Side-chain changes in a nanobody designed against a bacterial endonuclease

The target was an endonuclease from Gammaproteobacteria, possibly a single domain of it.

Target sequence: MKPVNKTSVELKKADVKSWFVYIILCTDGLLYTGITIDVNRRWQQHAGILKSGAKFFRARKPKTLLLVEIFNDRSSASKREYEIKKLSREKKLLLIESEINQIKQISDKTMTDKK

Starting nanobody, numbered sequentially along the chain: QVQLQESGGGLVMTGGSLRLSCAVSGRTLEGTIMAWFRQAPGKEREFVSGMLWDFRLTYSADSVKDRFTISRDKTKNTVYLQMNSLKPEDTAVYYCAAEQDPIYPLYSNPESYDYWGQGTQVTVSS

A model of the two together, with the target as the first chain:
Amino acid sequence: MKPVNKTSVELKKADVKSWFVYIILCTDGLLYTGITIDVNRRWQQHAGILKSGAKFFRARKPKTLLLVEIFNDRSSASKREYEIKKLSREKKLLLIESEINQIKQISDKTMTDKK
Amino acid sequence: QVQLQESGGGLVMTGGSLRLSCAVSGRTLEGTIMAWFRQAPGKEREFVSGMLWDFRLTYSADSVKDRFTISRDKTKNTVYLQMNSLKPEDTAVYYCAAEQDPIYPLYSNPESYDYWGQGTQVTVSS
């Protein structure tokens, strides 16, 4: 009888990932809302550094990440994304400046070094 | 040419308050992160507080977040640091810095900043 593979149990726990809802300021001043498990990779896709950026970024580039909200699962993040997309621009700007915005938790040394 | 000019430093007693100013000339600050750093003798320069100019999106180091507040006045092209409940540990040269066109806001890494002021001394006496 082969021994139980401890790696398979640890991999199941490690597969649980946070989901992020984000708002990007674009070069033309528009705001883009999306979700992802990896903000840095998603940015590179939208910037054209990696494949598969959203069609929205064919006419403009991402300029600055303005908002992040963190969730345990995709369903919660998708629901929140929908709510944010319905907000007017003015309400999105208020949200960006509010205590609900969790960007401070990920914008320090956990983000890409710009050096 | 962009120039950052700090002012408002000086000597203050423990528990006192001080407001630093950083006037920026040579460009507008749209799309810019403005930040305060400090350096005590024999220590490396450390992040204090920063903000994205266009928004009231701010970040402060944990050691000061309940006592220091960053703000700006767009009509004067000026950033401020309000320092309350000052401690001897806050004694340092305070530098204003600017990062043009950041990808991620509120970076605490001094190497991300393109422009620096000359610094203003803050001394907190016991």
């Amino acid at each position: 009888m082969k021994p139980v593979n401890k790696t398979s149990v640890e991999l199941k726990k490690a597969d649980v990932k946070s989901w992020f809802v984000y708002i990007i300021l674009c070069t033309d001043g528009l705001l883009y809302t999306g979700i992802t498990i990896d903000v840095n990779r998603r940015w590179q896709q939208h910037a054209g550094i990696l494949k598969s950026g959203a069609k929205f970024f064919r006419a403009r580039k991402p300029k600055t990440l303005l908002l992040v909200e963190i969730f345990n699962d995709r369903s919660s993040a998708s629901k929140r994304e929908y709510e944010i997309k319905k907000l007017s621009r003015e309400k999105k700007l208020l949200l960006i400046e509010s205590e609900i915005n969790q960007i401070k938790q990920i914008s320090d040394k956990t983000m890409t070094d710009k050096k | 040419q962009v120039q950052l000019q700090e002012s408002g430093g000086g000597l203050v007693m423990t528990g006192g308050s001080l407001r630093l100013s950083c006037a920026v000339s040579g460009r507008t600050l749209e799309g810019t992160i403005m930040a305060w750093f400090r350096q005590a003798p024999g220590k490396e320069r450390e992040f204090v507080s920063g903000m994205l100019w266009d928004f009231r999106l701010t970040y402060s180091a944990d050691s000061v977040k309940d006592r220091f507040t960053i703000s700006r006045d767009k009509t004067k092209n000026t950033v401020y640091l309000q320092m309350n409940s000052l401690k001897p540990e806050d004694t340092a040269v305070y530098y204003c810095a600017a990062e043009q066109d950041p990808i991620y806001p509120l970076y605490s890494n001094p190497e991300s900043y393109d422009y620096w002021g000359q610094g203003t001394q803050v001394t907190v006496s016991s």

All structures and outcomes here were computed rather than measured, so read every effect on binding as a prediction.

The first step made I103V and S112D in the binder's CDR3, and the variant underperformed the starting baseline in silico. Binder I103 had rested against target W43 and shared a main-chain hydrogen bond with target L65, while binder S112 only grazed target K114. The variant could not be placed reliably on the target, so neither change could be singled out. Both were dropped.

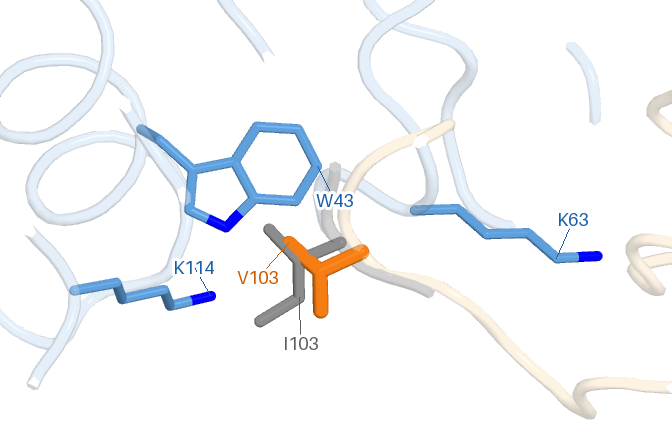
Binder I103V near target W43, K63 and K114, with the old side chain in gray, the new one in orange and target residues in blue. Only one of the repeated predictions is pictured each time, with dashes for its possible hydrogen bonds; a bond that most other predictions lack is treated as absent in the text.

Step two paired L57Q in CDR2 with P102Q in CDR3 and was predicted to be severely damaging. Binder L57 had leaned on target I103, and the backbone of binder P102 had hydrogen-bonded to target T64. No dependable binding arrangement emerged afterward. Glutamine may have been too polar for the isoleucine contact, or may have loosened a loop shaped by proline. The baseline stood.

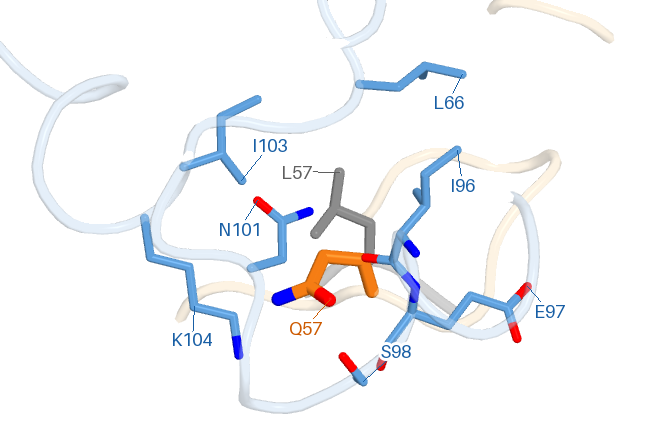
Binder L57Q laid onto the earlier pose, with target residues including L66, I96, E97 and I103.

With Y104G and N109V in CDR3, step three underperformed in silico and was discarded. Binder Y104 had hydrogen-bonded to target N40 and lain against target L65 and M111, whereas binder N109 had no consistent partner. The variant's placement was uncertain, but removing an aromatic ring from a hydrophobic patch seemed the likelier cost.

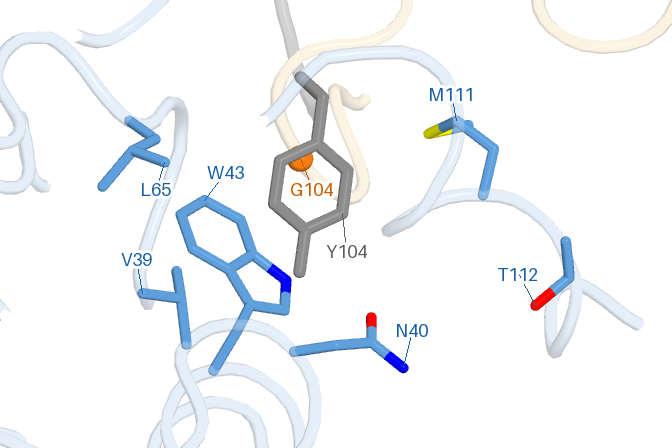
Binder Y104G with target residues including N40, W43, L65 and M111.

Step four, G31D in CDR1 with L52V in CDR2, underperformed by a wide margin in silico and was not kept. Binder G31 had only brushed target K63, as binder L52 had target T64 and L66. Such light contacts did not explain the loss, and the variant gave no trustworthy complex to inspect.

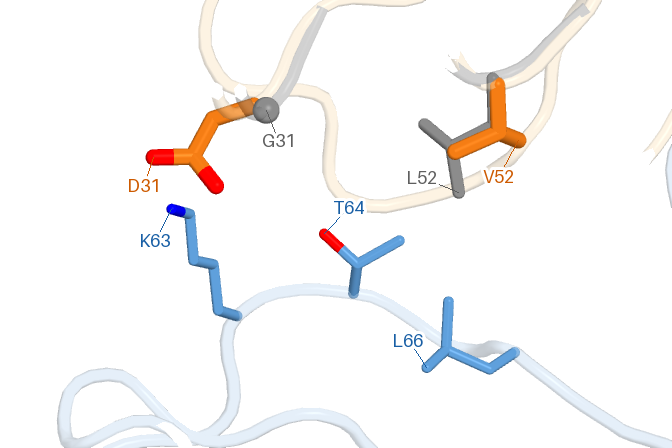
Binder L52V and G31D laid onto the earlier pose, beside target K63, T64 and L66.

Step five combined I103V with Y107R in CDR3 and outperformed the baseline in silico. Binder V103 kept the contact with target W43 and the main-chain bond to L65, and added M111. Where binder Y107 had skimmed target M111, the arginine formed a salt bridge with target D108. Binder Y104 traded target N40 and L65 for I106 and S107, including a hydrogen bond to the I106 backbone, and binder Y59 came off target K104.

Since I103V had also appeared in the first step, a positive charge facing an acidic target loop was the more plausible source of the gain, though it was not tested alone. Both changes entered the baseline.

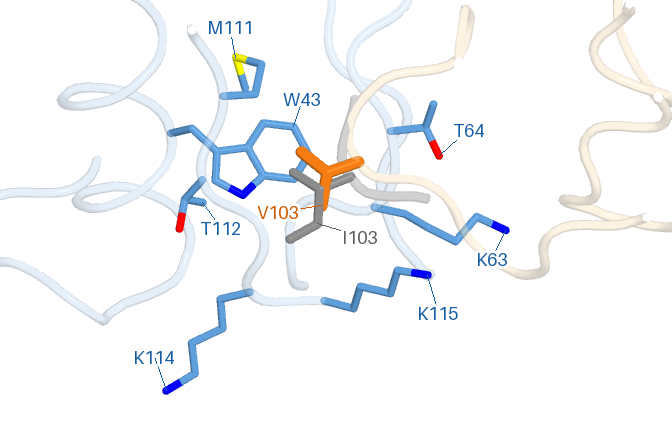
Binder I103V with target residues including W43, T64, M111 and T112.

The CDR3 changes L106V and R107V, in step six, were predicted to be strongly damaging. Binder L106 had sat against target I103 and K104, and binder R107 had paired with target D108. Valine has less reach than leucine and cannot form a salt bridge, so either change could have mattered, but the variant had no reliable placement to check. Neither was retained.

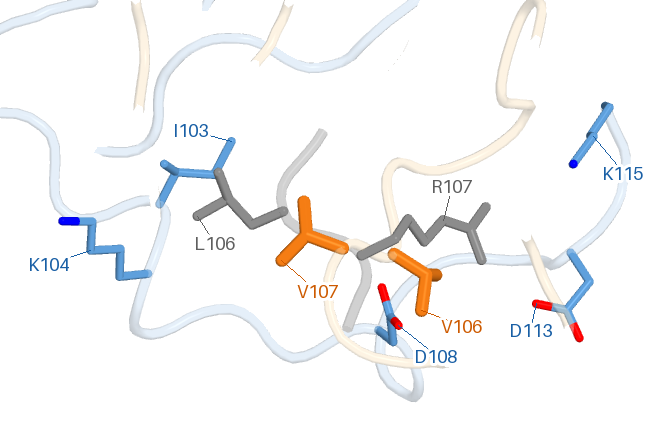
Binder L106V and R107V laid onto the earlier pose, with target residues including I103, K104, D108 and D113.

Step seven introduced R56H in CDR2 and E99L in CDR3, a combination predicted to be advantageous. Binder R56 had pressed against target E97 and bonded to it through the backbone, while histidine hardly reached it. Binder E99 had lacked a steady partner, but leucine settled against target K115, perhaps using the hydrocarbon part of the lysine. Binder R107 also gained a hydrogen bond to the backbone of target D108. These additions may have outweighed the lighter E97 contact, and both changes were carried forward.

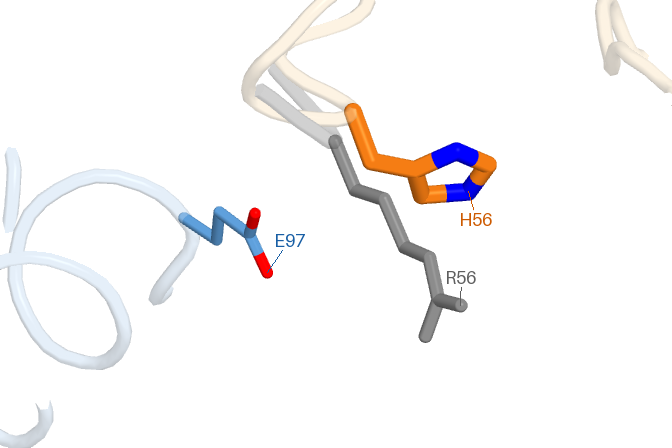
Binder R56H beside target E97.

In step eight, the binder changes H56K and S112D were predicted to be tolerated, leaving the design about level with the baseline. Binder K56 restored the packing and backbone hydrogen bond with target E97. However, binder D112 sat near the similarly negative target D108, and binder R107 lost both its salt bridge and its hydrogen bond to that residue. Gain and loss may have cancelled, and the baseline stayed as it was.

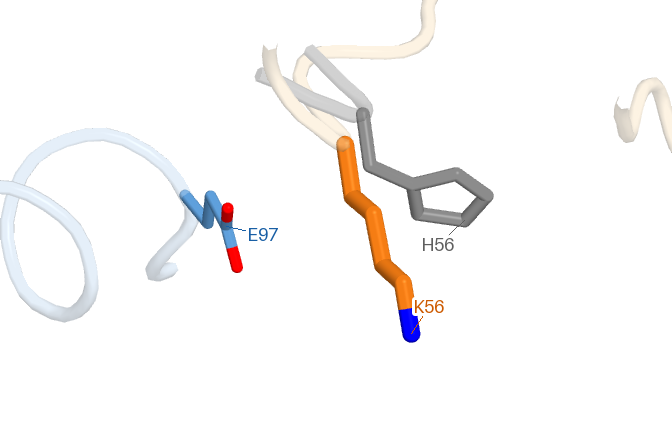
Binder H56K beside target E97.

Step nine made P102L and Y104V in CDR3 and underperformed heavily in silico. Binder P102 had made its backbone bond to target T64, while binder Y104 had touched target I106, D108 and M111 and hydrogen-bonded to the I106 backbone. No convincing complex remained. Valine offers neither tyrosine's broad ring nor its hydroxyl, a plausible cost that could not be separated from the loss of proline. The pair was dropped.

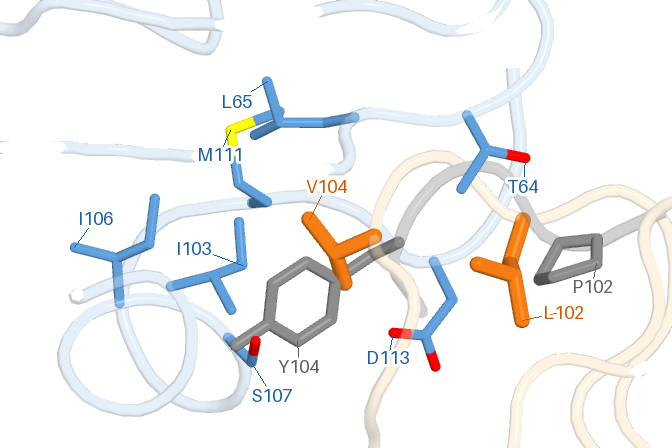
Binder Y104V and P102L with target residues including T64, L65, I106 and M111.

T58Q in CDR2 and D101F in CDR3 made up step ten, which was predicted to be very damaging. The backbone hydrogen bond from binder T58 to target K104 gave way to a faint contact. Binder D101 had lightly touched target K63 and K115, and phenylalanine packed against K63 instead. Removing a negative charge near these lysines may have cost more than the ring supplied, although the effects were not separated. The baseline was retained.

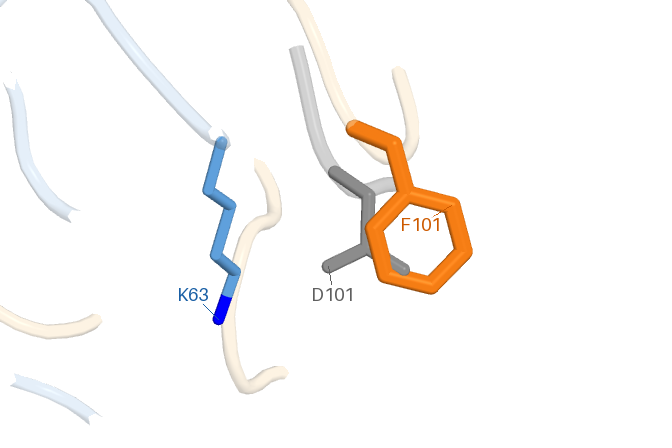
Binder D101F beside target K63.

Step eleven brought together H56K, T58K and S112D in the binder and outperformed the baseline in silico. Binder K56 lay against target E97, which histidine had only grazed. Binder K58 made a glancing contact with target K104 in place of the backbone bond, and D112, like the serine before it, had no steady partner. Binder R107 lost its salt bridge to target D108 and in this design paired with target D113.

Only T58K distinguished this variant from step eight, so it made the difference in this background. Its own contacts did not explain why, suggesting an indirect or longer-range charge effect. All three changes joined the baseline.

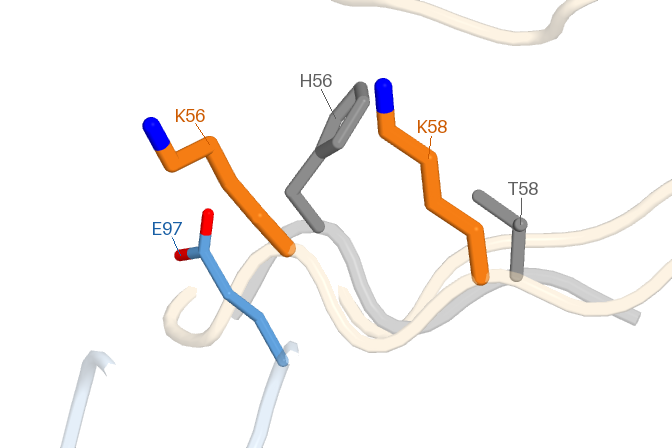
Binder H56K and T58K with target E97.

Step twelve restored starting binder residues through K56R, K58T and R107Y, and it underperformed sharply in silico. The binder shifted, its R56 scarcely reached target E97, and position 58 lost its light touch on target K104. Binder Y107 rested on target K114 instead of bridging to D113, and the salt bridge between binder D101 and target K63 disappeared. The lost charge pairs were a plausible cause, and the reversions were discarded.

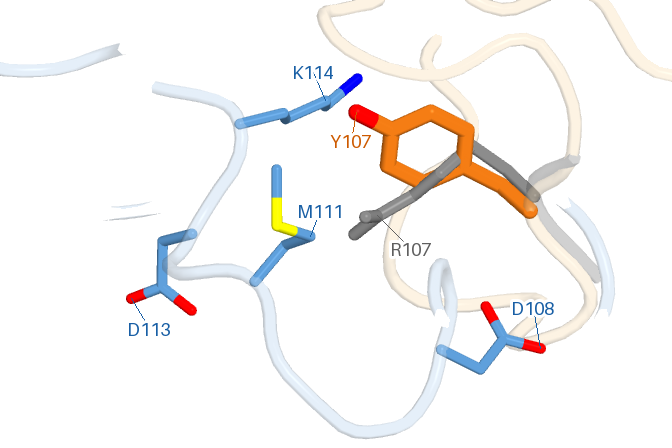
Binder R107Y with target D108, M111, D113 and K114.

N109S and E111K, the CDR3 changes of step thirteen, were predicted to be tolerated, with no clear gain or loss. Neither position consistently met the target before or after, which probably explained why even a charge reversal mattered little. The baseline did not change.

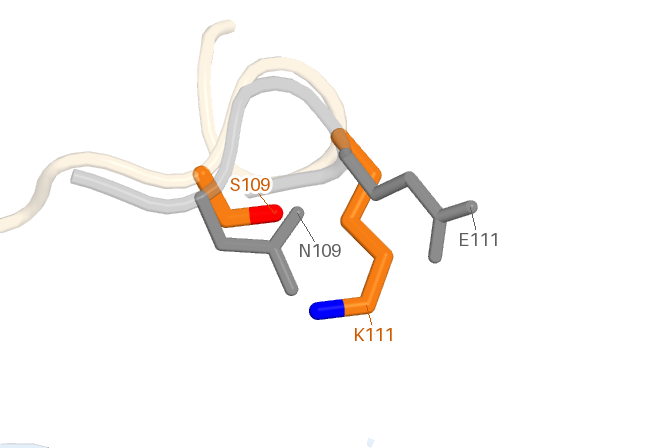
Binder N109S and E111K, with no target residue close enough to draw.

Step fourteen placed Q100E, P102K and V103Y in CDR3 and underperformed in silico. Binder position 100 stayed out of contact, while K102 kept the backbone bond to target T64 and added packing with target D113. Binder Y103 retained its main-chain bonds and its contacts with target W43 and M111. It exchanged packing on target T112 and D113 for L65 and hydrogen-bonded to the backbone of target N40. These contacts did not clearly account for the decline, though extra bulk or lost proline rigidity might have contributed. None of the changes was kept.

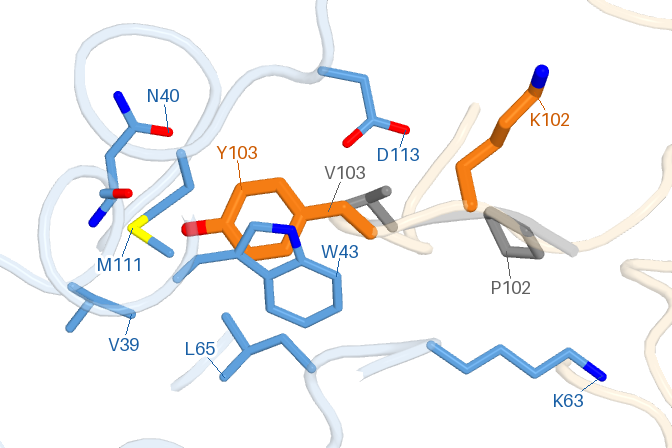
Binder V103Y and P102K with target residues including N40, W43, L65, M111 and D113.

For step fifteen, F55L in CDR2 with R107Q in CDR3, the prediction was severe damage. Binder F55 had covered target L25, L66 and L93, but leucine missed L93, and neutral Q107 lost the salt bridge to target D113. The binder shifted, losing its D101 pairing with target K63, its V103 packing on target D113 and its Y104 bond to the backbone of target I103. New contacts from binder L57 to target I96 and E97, and from binder Y104 to target L65, apparently did not compensate. The baseline held.

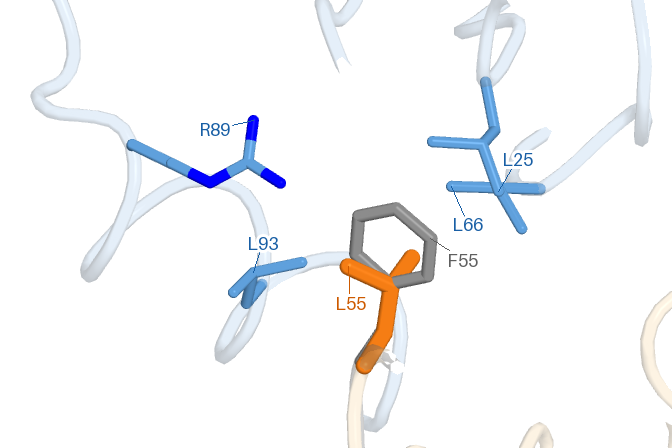
Binder F55L with target L25, L66, R89 and L93, the old binder laid onto the new pose.

Step sixteen, L106G and S108R in CDR3, was predicted to be damaging and was set aside. Glycine gave up the leucine's contacts with target I103 and K104, while arginine, like serine, only brushed target D108. Binder K58 and Y59 picked up contacts with target K104, but binder V103 left target M111 and binder Y104 lost its bond to the backbone of target I103. The leucine may therefore have helped seat the surrounding loop.

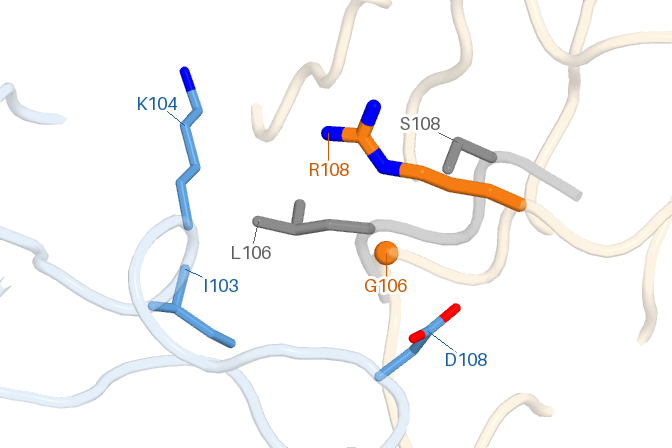
Binder L106G and S108R with target I103, K104 and D108.

The best design came from step eleven and far outperformed the start in silico, carrying R56K, T58K, E99L, I103V, Y107R and S112D.

Final nanobody: QVQLQESGGGLVMTGGSLRLSCAVSGRTLEGTIMAWFRQAPGKEREFVSGMLWDFKLKYSADSVKDRFTISRDKTKNTVYLQMNSLKPEDTAVYYCAALQDPVYPLRSNPEDYDYWGQGTQVTVSS

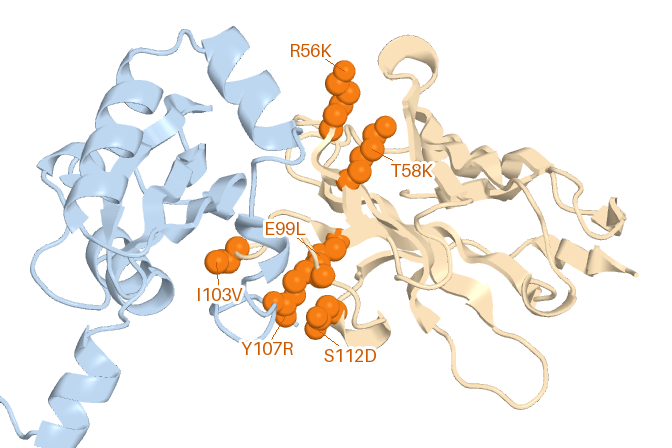
The whole final complex, with the target in pale blue, the binder in pale orange and side chains that differ from the start as orange spheres.

The predictions favored an interface carried by binder residues 101 to 107. At its center, P102 and a compact hydrophobic V103 made backbone bonds to target T64 and L65, with the valine against target W43 and M111. Binder Y104 supplied a ring and hydrogen bonds along the target loop around I106, while binder P105 and L106 provided nonpolar cover for target I103. Complementary charges flanked this stretch, with acidic binder D101 facing target K63 and basic binder R107 facing target D108 or D113. In CDR2, the favored residues were aromatic F55 over target L25, L66 and L93, K56 beside target E97, and K58 despite its minimal contact.

The predictions argued against shrinking binder F55, Y104 or L106, replacing P102, making L57 polar, putting a bulky ring at 103, or neutralizing D101 or R107, though each warning came from combined changes. Binder positions 109 and 111, away from the target, appeared freer to vary.